# Mutations in an antibody Fv against an archaeal DUF424 family protein

The surface covered by the binder spanned a helix, parts of several strands and the neighbouring loops of the target, a DUF424 family protein from a Candidatus Woesearchaeota archaeon. The binder was a 222-residue antibody Fv. All structures and binding changes described here came from a computational model that assessed predicted interfaces, and none was measured.

Target sequence: MIYVKLHQSEHSEILAVCDEELIGKTFTEEDKEIKVSKEFFQGELLSEEDTIKILKDCTNANIIGKKAINCALDAAIISKENIFSCGGIVHAQYYSLK

Starting design: VH: QVQLQQSGADLVRPGASVKLSCTASGFTITEFQIHWVKQRPEQGLEWIGRIVPYNGETKYAPKFQDKATLTADTSSNTAYLQLSSLTSEDTAVYYCGRGFSLNSWGQGTTLTVSS VL: DIVMTQSQKLMSTSVGDRVSITCKASQIISRFLAWYQQKPGQSPKPLIYLASNRHTGVPDRFTGSGSGTDFTLTINNVQSDDLADYFCLQNYETPLTFGAGTKLELK

The two are predicted to dock like this:
Amino acid sequence: MIYVKLHQSEHSEILAVCDEELIGKTFTEEDKEIKVSKEFFQGELLSEEDTIKILKDCTNANIIGKKAINCALDAAIISKENIFSCGGIVHAQYYSLK
Amino acid sequence: QVQLQQSGADLVRPGASVKLSCTASGFTITEFQIHWVKQRPEQGLEWIGRIVPYNGETKYAPKFQDKATLTADTSSNTAYLQLSSLTSEDTAVYYCGRGFSLNSWGQGTTLTVSS
Amino acid sequence: DIVMTQSQKLMSTSVGDRVSITCKASQIISRFLAWYQQKPGQSPKPLIYLASNRHTGVPDRFTGSGSGTDFTLTINNVQSDDLADYFCLQNYETPLTFGAGTKLELK
Repeated sequence: MIYVKLHQSEHSEILAVCDEELIGKTFTEEDKEIKVSKEFFQGELLSEEDTIKILKDCTNANIIGKKAINCALDAAIISKENIFSCGGIVHAQYYSLK
Repeated sequence: QVQLQQSGADLVRPGASVKLSCTASGFTITEFQIHWVKQRPEQGLEWIGRIVPYNGETKYAPKFQDKATLTADTSSNTAYLQLSSLTSEDTAVYYCGRGFSLNSWGQGTTLTVSS
Repeated sequence: DIVMTQSQKLMSTSVGDRVSITCKASQIISRFLAWYQQKPGQSPKPLIYLASNRHTGVPDRFTGSGSGTDFTLTINNVQSDDLADYFCLQNYETPLTFGAGTKLELK
């Protein structure tokens, strides 16, 4: 299962997507840090299939974790070149790219 | 102050084409999907399609595939719905809406196709 | 196409009551359901997205619930300003489809 949270503001619409088990954790590598904060990521708990569907139609996304990244790859919104790692955790950001 | 301002009411003849506009203020349309919806009293709300203005990608309901053309002009922050080969069935109110969940709607444009 | 069914076309209520408006999908749509309010001569007003999330400015007496095929919009402490038509929308797959609406009126 994957957490998906839609953040809507006057200026943007962004999906926060992370593997369920990563919620609330912090990952560090040298001078880099990723916080999977509950405030930003803990939204609806969706299947991988449903996560792929919502990602296909998004314009901006923050994606953390192996399952979430695989969903974004399957949705064709990111490519392998856009995937980074920190502290053993993979992540990507998508900003209106095809 | 998110707003979608639609073009005014129009009266057209059968067989003609019309281009309806939807201009955004308070946000940039490249950050959102723009959807178009048709409303008639007896048929309710019908989704026409949506455009991703950043790259021009479109999806249409099959019913509107050969009727509607969605375009966007990012420099004017405006989305467009073109309807072709108009008939009386095209008489309706047309709305634009933004985002995944249509979280803001224009005021609607009334189109009347004379018999 | 996914058919969205609102089985009650008209519901009568009193100010202060709790009302539940239902919407049923013809197939599983997970949580990809939105609710809108519409008054005569106005465009639809967004209420709920992803089954249970309120849009900004929507009073907390409006709550959405459900997943899969069965969804409910609950209005607690109904006020005269809540008298309107209410529509559901599925955004699980294209074409997006709306329910036919439920009109809420005073007894």

The prefixes H: and L: mark the binder's heavy and light chains, and residues without a prefix belong to the target. Numbering is sequential along each chain and follows no antibody scheme. Each variant was built on the best design up to that point, called the baseline, and compared with it. The starting design could not be placed reliably on the target, so its contacts were unknown.

## The CDR loops of both chains

Variant 1 combined N to G at position H:55 (CDR-H2), F to K at H:100 (CDR-H3) and F to D at L:32 (CDR-L1). Predicted binding was reduced, and the starting design remained the baseline. Exchanging aromatic rings for charges may have removed useful nonpolar surface, but the variant's placement was too uncertain to show this.

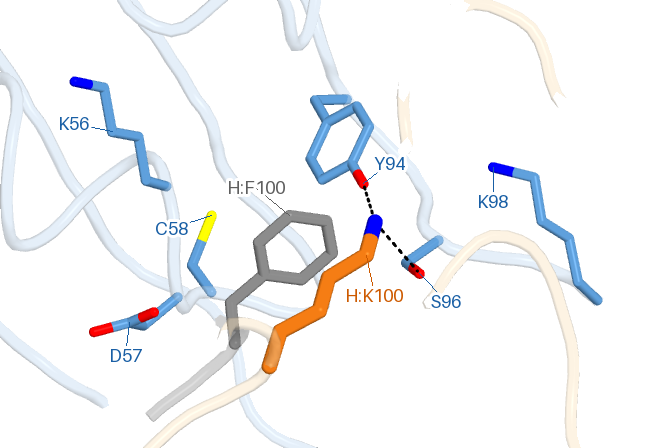
F to K at H:100 near K56, D57 and C58, with the old binder overlaid on the new pose; in close-ups the old side chain is gray, the new one orange and the target's residues blue. In every panel, a dashed line is a polar contact in that particular model; the text counts only contacts that most of the models share.

Variant 2 carried F to L at position H:100 and Y to F at L:92 (CDR-L3), removing a ring at one site and a hydroxyl at the other. The pair was expected to reduce affinity and was dropped. No dependable pose emerged to explain why.

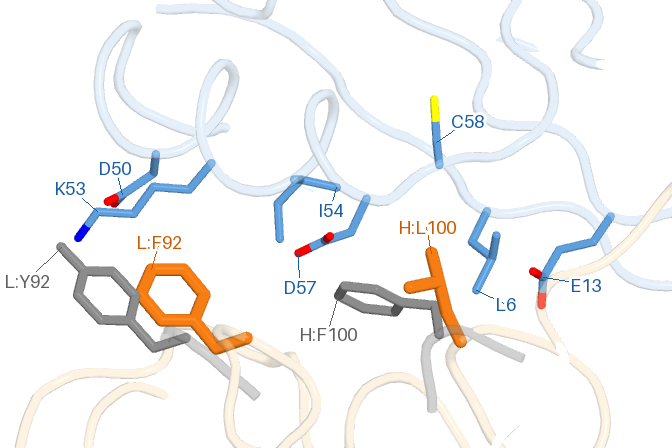
Y to F at L:92 and F to L at H:100, with L6, D50, K53, I54 and D57.

Variant 3 introduced larger aromatic side chains through F to W at position H:32 (CDR-H1) and N to Y at L:53 (CDR-L2). These mutations were predicted to diminish binding and were not kept. Their contacts remained unresolved.

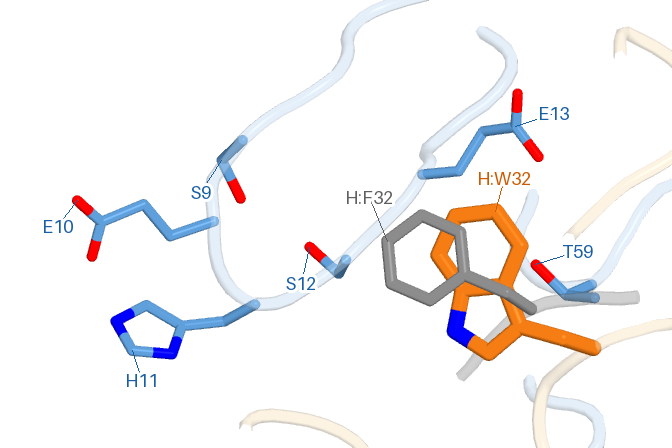
F to W at H:32, with target residues S9 to E13 and T59.

In variant 4, Q to Y at position H:33 (CDR-H1) accompanied E to H at H:57 (CDR-H2). Predicted binding fell, leaving the baseline in place. Without a trustworthy complex, the added rings could not be assessed apart from the lost negative charge.

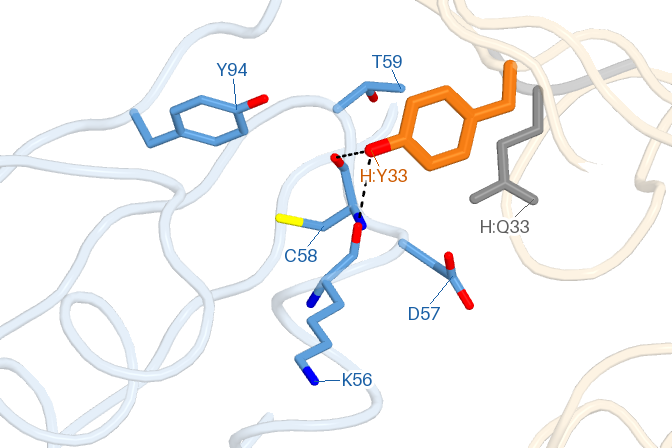
Q to Y at H:33, with K56, D57, C58, T59 and Y94.

Variant 5 made three mutations: Y to W at position H:54 (CDR-H2), and Y to E at L:92 and E to D at L:93 (both CDR-L3). Together they were expected to reduce affinity, and all were discarded. The model again left the binder's position in doubt.

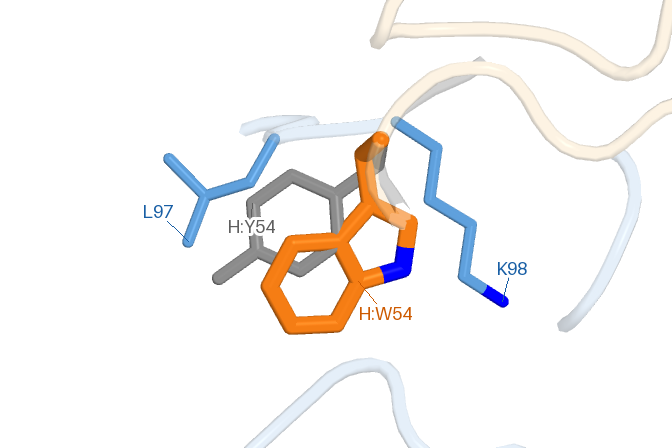
Y to W at H:54 near L97 and K98, with the old binder overlaid on the new pose.

Variant 6 tested S to W at position L:30 (CDR-L1) alone. It was predicted to diminish binding and was set aside. A bulky indole may fit less well here than a small hydroxyl side chain, although no reliable structure confirmed that.

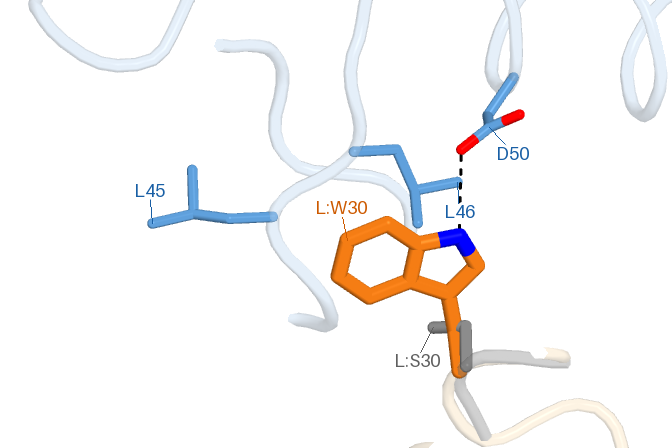
S to W at L:30 near L45, L46 and D50, with the old binder superimposed on the new pose.

Variant 7 replaced a phenylalanine in each chain, with F to T at position H:32 and F to K at L:32. Predicted binding was reduced, so both phenylalanines stayed. Loss of aromatic surface was a possible cause, but the contacts could not be established.

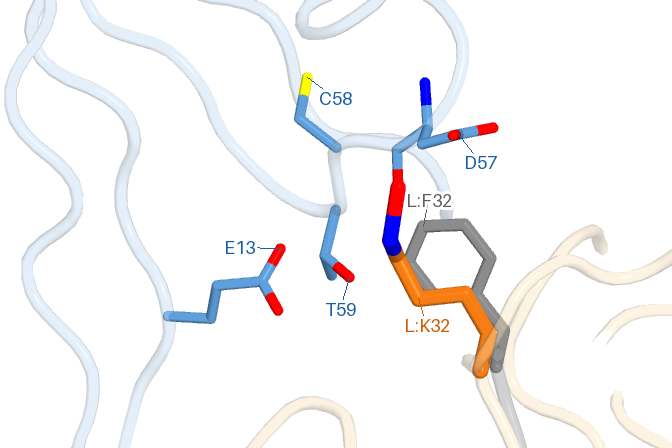
F to K at L:32 near E13, D57, C58 and T59, with the old binder overlaid on the new pose.

## The heavy-chain loops

Variant 8 put a long, positively charged side chain into CDR-H3 through S to R at position H:101. This was expected to reduce affinity and was not adopted. The pose was too uncertain to say whether size or charge was responsible.

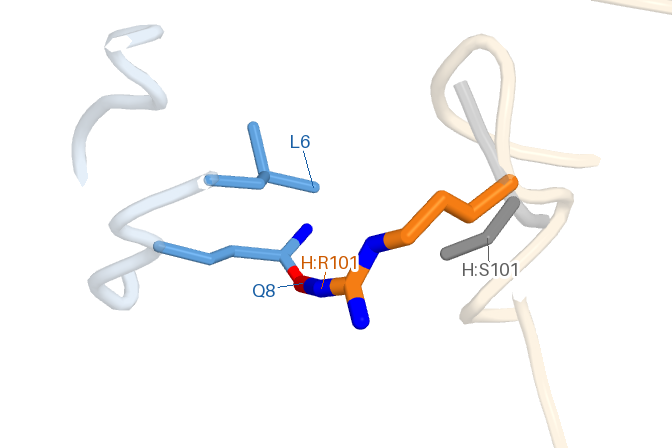
S to R at H:101, with L6 and Q8.

Variant 9 paired E to S at position H:31 (CDR-H1) with G to R at H:99 (CDR-H3). The combination was predicted to diminish binding, and the baseline stood. It made the binder more positive and removed a flexible glycine, but no credible complex linked either change to the result.

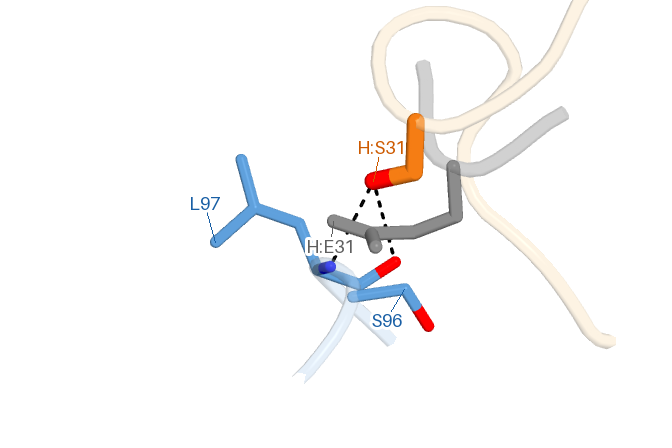
E to S at H:31 near S96 and L97, with the old binder superimposed on the new pose.

Variant 10 changed only F to R at position H:32. Predicted binding declined, and the mutation was dropped. Its contacts were unknown, but together with the earlier W and T variants, both confounded by other mutations, it suggested a preference for phenylalanine.

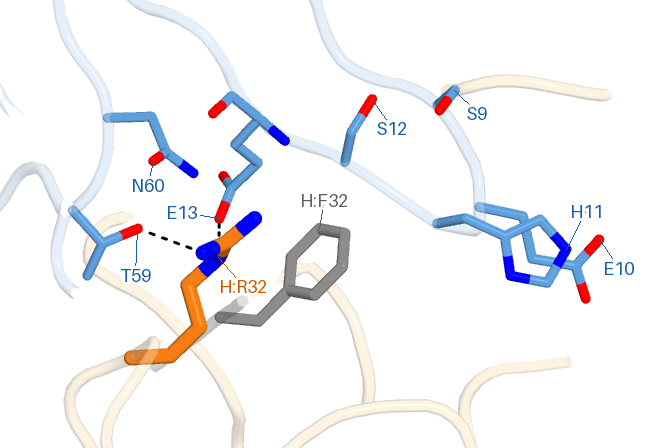
F to R at H:32, with S9 to E13, T59 and N60.

Variant 11 carried R to N at position H:98, at the base of CDR-H3. It was expected to reduce affinity, so arginine was retained. Asparagine has less reach and no charge, though the uncertain placement left the cause open.

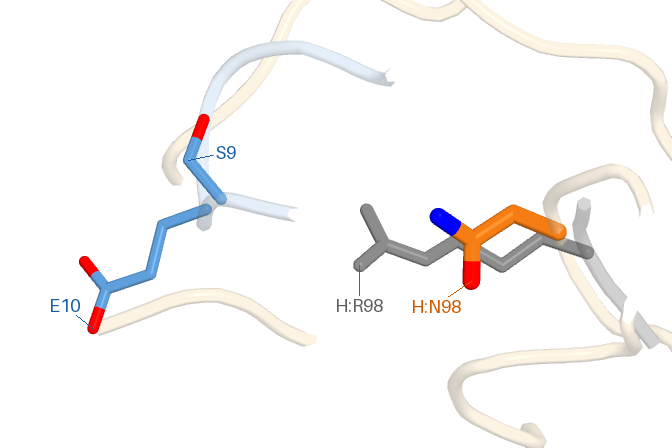
R to N at H:98, with S9 and E10.

Variant 12 cut a CDR-H2 side chain back to a methyl group, with R to A at position H:50. Predicted binding was reduced, and the baseline did not change. Alanine cannot supply arginine's charge or hydrogen bonds, but no particular lost contact could be identified.

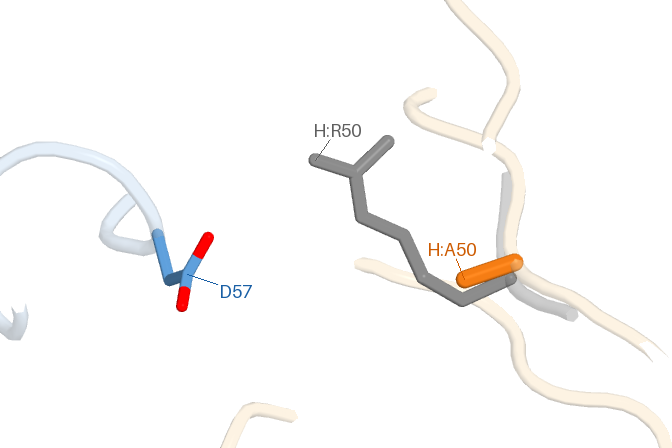
R to A at H:50, with D57.

Variant 13 removed a CDR-H2 side chain through Y to G at position H:54, where the tyrosine's contacts were unknown. This was predicted to boost binding greatly, and the variant became the baseline. The complex could now be modelled with confidence, and the backbone of H:G54 formed a hydrogen bond with the backbone of K98, the target's C-terminal residue. Removing the ring probably let the loop approach the target's tail, or adopt a turn that glycine makes more easily. The earlier variant with tryptophan here was consistent with that reading.

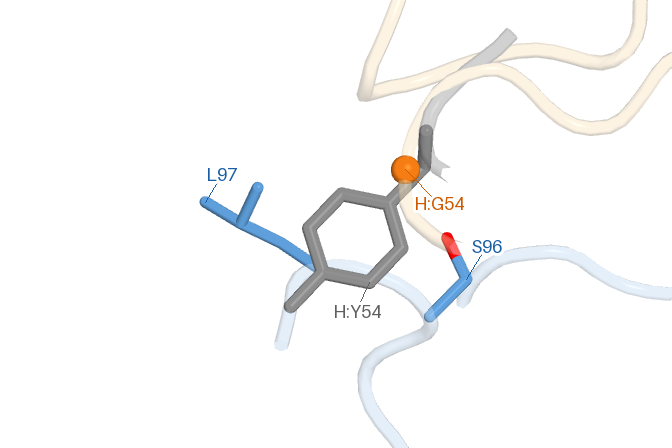
Y to G at H:54, with S96 and L97.

Variant 14 combined T to S at position H:28 and Q to L at H:33 (both CDR-H1) with V to K at H:52 (CDR-H2). In the baseline, H:T28 had no persistent target contact, H:Q33 lay against D57 and hydrogen-bonded to its backbone, and H:V52 only grazed T59 and S96. Predicted binding was strongly improved, and all three mutations were carried forward.

H:K52 formed hydrogen bonds with Y94 and the backbone of K56 and C58, and rested against S96. H:L33 gave up the glutamine's hydrogen bond but lay against both D57 and T59, while H:S28 still made no lasting contact. Elsewhere, H:N55 settled against S96 and L97, L:E93 gained a salt bridge to K53, and H:T30 lost contact with L97. Lysine's long, amine-tipped side chain suits backbone carbonyls beyond valine's reach and may have helped, but no mutation was tested alone.

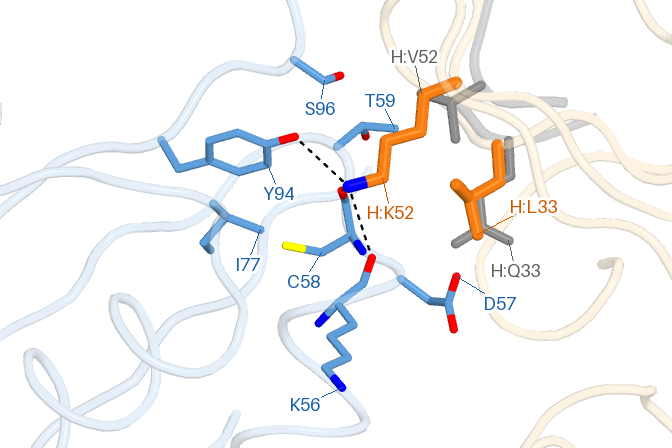
V to K at H:52 and Q to L at H:33, with K56, D57, C58, T59, Y94 and S96.

## The light-chain side of the interface

Variant 15 carried F to Y at position L:32 and Y to M at framework position L:49. L:F32 had rested against L46, D50 and I54, and L:Y49 against L6 and Q8. The pair was predicted to diminish binding and was discarded. L:Y32 kept only I54, and L:M49 only Q8. L:S30 also lost its hydrogen bond to D50, although H:T30 regained L97. Poorer coverage of the target's leucines was a plausible cause, but the two mutations could not be separated.

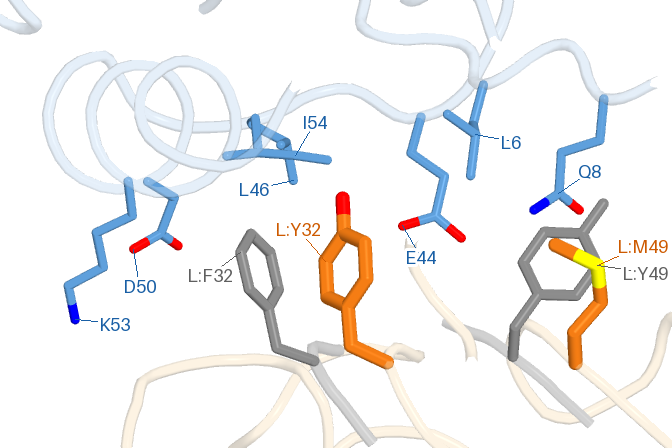
F to Y at L:32 and Y to M at L:49, with L6, Q8, L46, D50 and I54.

Variant 16 made H to Q at position L:55 (CDR-L2), where histidine had only marginal contact with Q8. Predicted binding was essentially unchanged, and the baseline was kept. Glutamine brushed Q8 just as lightly, suggesting that this peripheral site contributed little with either residue.

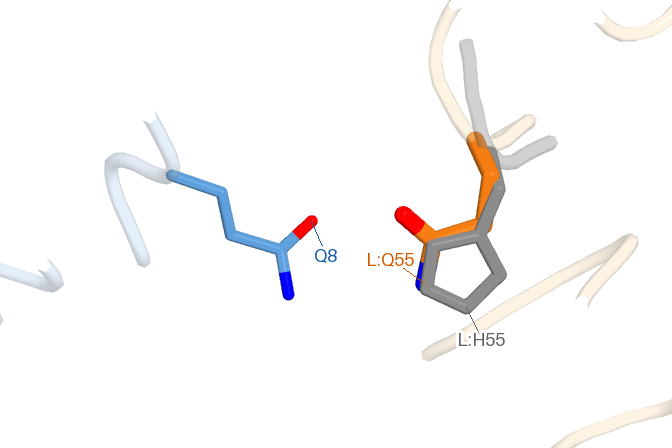
H to Q at L:55, with Q8.

Variant 17 altered CDR-L3 with T to Y at position L:94 and L to H at L:96. Neither original residue had a stable contact with the target. The mutations were expected to enhance affinity, and both entered the baseline. L:Y94 and L:H96 each hydrogen-bonded to D57, and the tyrosine also lay against it. H:F100 gained contact with D57, H:R50 a hydrogen bond to the K56 backbone, and H:T30 contact with L97, while H:K59 lost its salt bridge to D57. A phenolic hydroxyl and an imidazole are both good donors to a carboxylate, so the new arrangement around D57 probably outweighed that loss. Their separate contributions were not resolved.

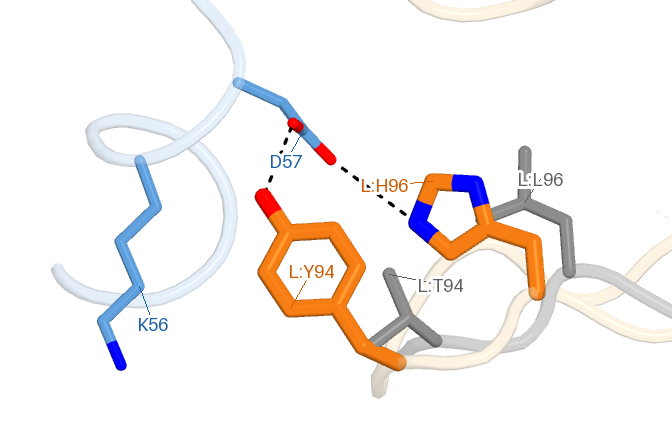
T to Y at L:94 and L to H at L:96, with K56 and D57.

## Contacts with the target's loops

Variant 18 combined K to Y at position H:52, R to Y at H:98 and H to S at L:55. H:K52 had hydrogen-bonded to Y94 and the backbone of K56 and C58, and touched S96. H:R98 had bonded to the E10 backbone, and L:H55 had skimmed Q8. Predicted binding was sharply reduced, and none of the mutations was kept.

H:Y52 lay against T59 and S96 and still bonded to Y94, but no longer to the target's backbone. H:Y98 preserved the bond to E10, and L:S55 made no consistent contact. The backbone-directed bonds from H:R50 to K56 and from H:G54 to K98 disappeared, as did the contact of H:E31 with S12, while H:N103 gained contact with Q8. The loss of so much CDR-H2 hydrogen bonding was a likely cause, although it could not be assigned to one mutation.

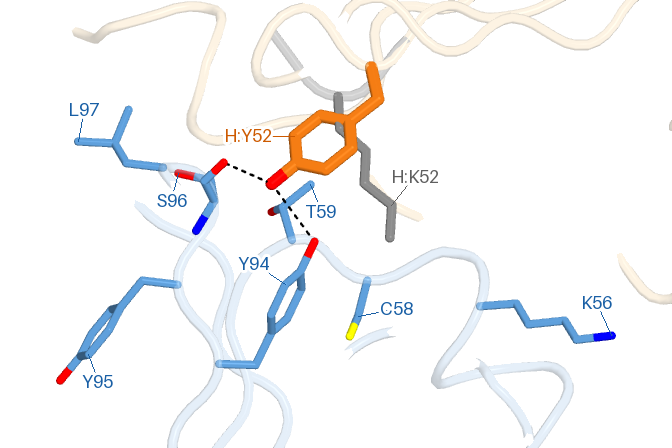
K to Y at H:52, with K56, C58, T59, Y94, S96 and L97.

## The whole interface

The best design overall was variant 17, which carried H:S28, H:L33, H:K52, H:G54, L:Y94 and L:H96. Its predicted binding was greatly improved over the starting design, and its interface was modelled with confidence.

Final design: VH: QVQLQQSGADLVRPGASVKLSCTASGFSITEFLIHWVKQRPEQGLEWIGRIKPGNGETKYAPKFQDKATLTADTSSNTAYLQLSSLTSEDTAVYYCGRGFSLNSWGQGTTLTVSS VL: DIVMTQSQKLMSTSVGDRVSITCKASQIISRFLAWYQQKPGQSPKPLIYLASNRHTGVPDRFTGSGSGTDFTLTINNVQSDDLADYFCLQNYEYPHTFGAGTKLELK

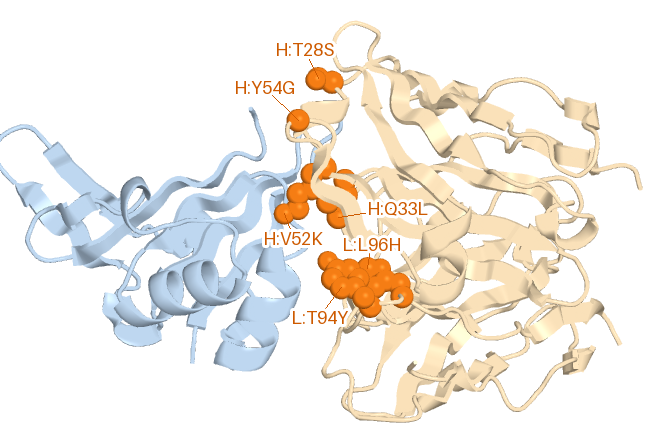
The final complex, with the target in pale blue, the binder in pale orange and the side chains that differ from the start as orange spheres.

## What the predictions favored against this target

The predictions favored a CDR-H2 able to bond to the target's backbone. Glycine at H:54, the only mutation to improve predicted binding on its own, met K98, while H:N55 paired with the backbone of S96. Long, positively charged side chains at H:50 and H:52 reached the backbone around K56 and C58. The neighbouring D57 was best served by a salt bridge from H:R50 and hydrogen-bond donors at L:94 and L:96, with nonpolar contact from H:L33 and H:F100.

Aromatic side chains covered much of the remaining surface: H:F32 against H11, S12 and E13, H:F100 against L6 and I54, L:F32 against D50, K53 and I54, and L:Y49 against L6 and Q8. Polar partners completed the interface, with L:S30 and L:Y92 bonding to D50, L:E93 pairing with K53, L:R31 with E44, and H:R98 reaching the E10 backbone.

The predictions argued against a large ring at H:54. They also disfavored tryptophan at L:30, arginine at H:32 or H:101, alanine at H:50 and asparagine at H:98, although those mutations were tested only in designs with uncertain poses. Replacing H:K52, H:F100, L:F32 or L:Y49 was disfavored too, but always alongside other mutations, so the case for each of those residues rested partly on its modelled contacts.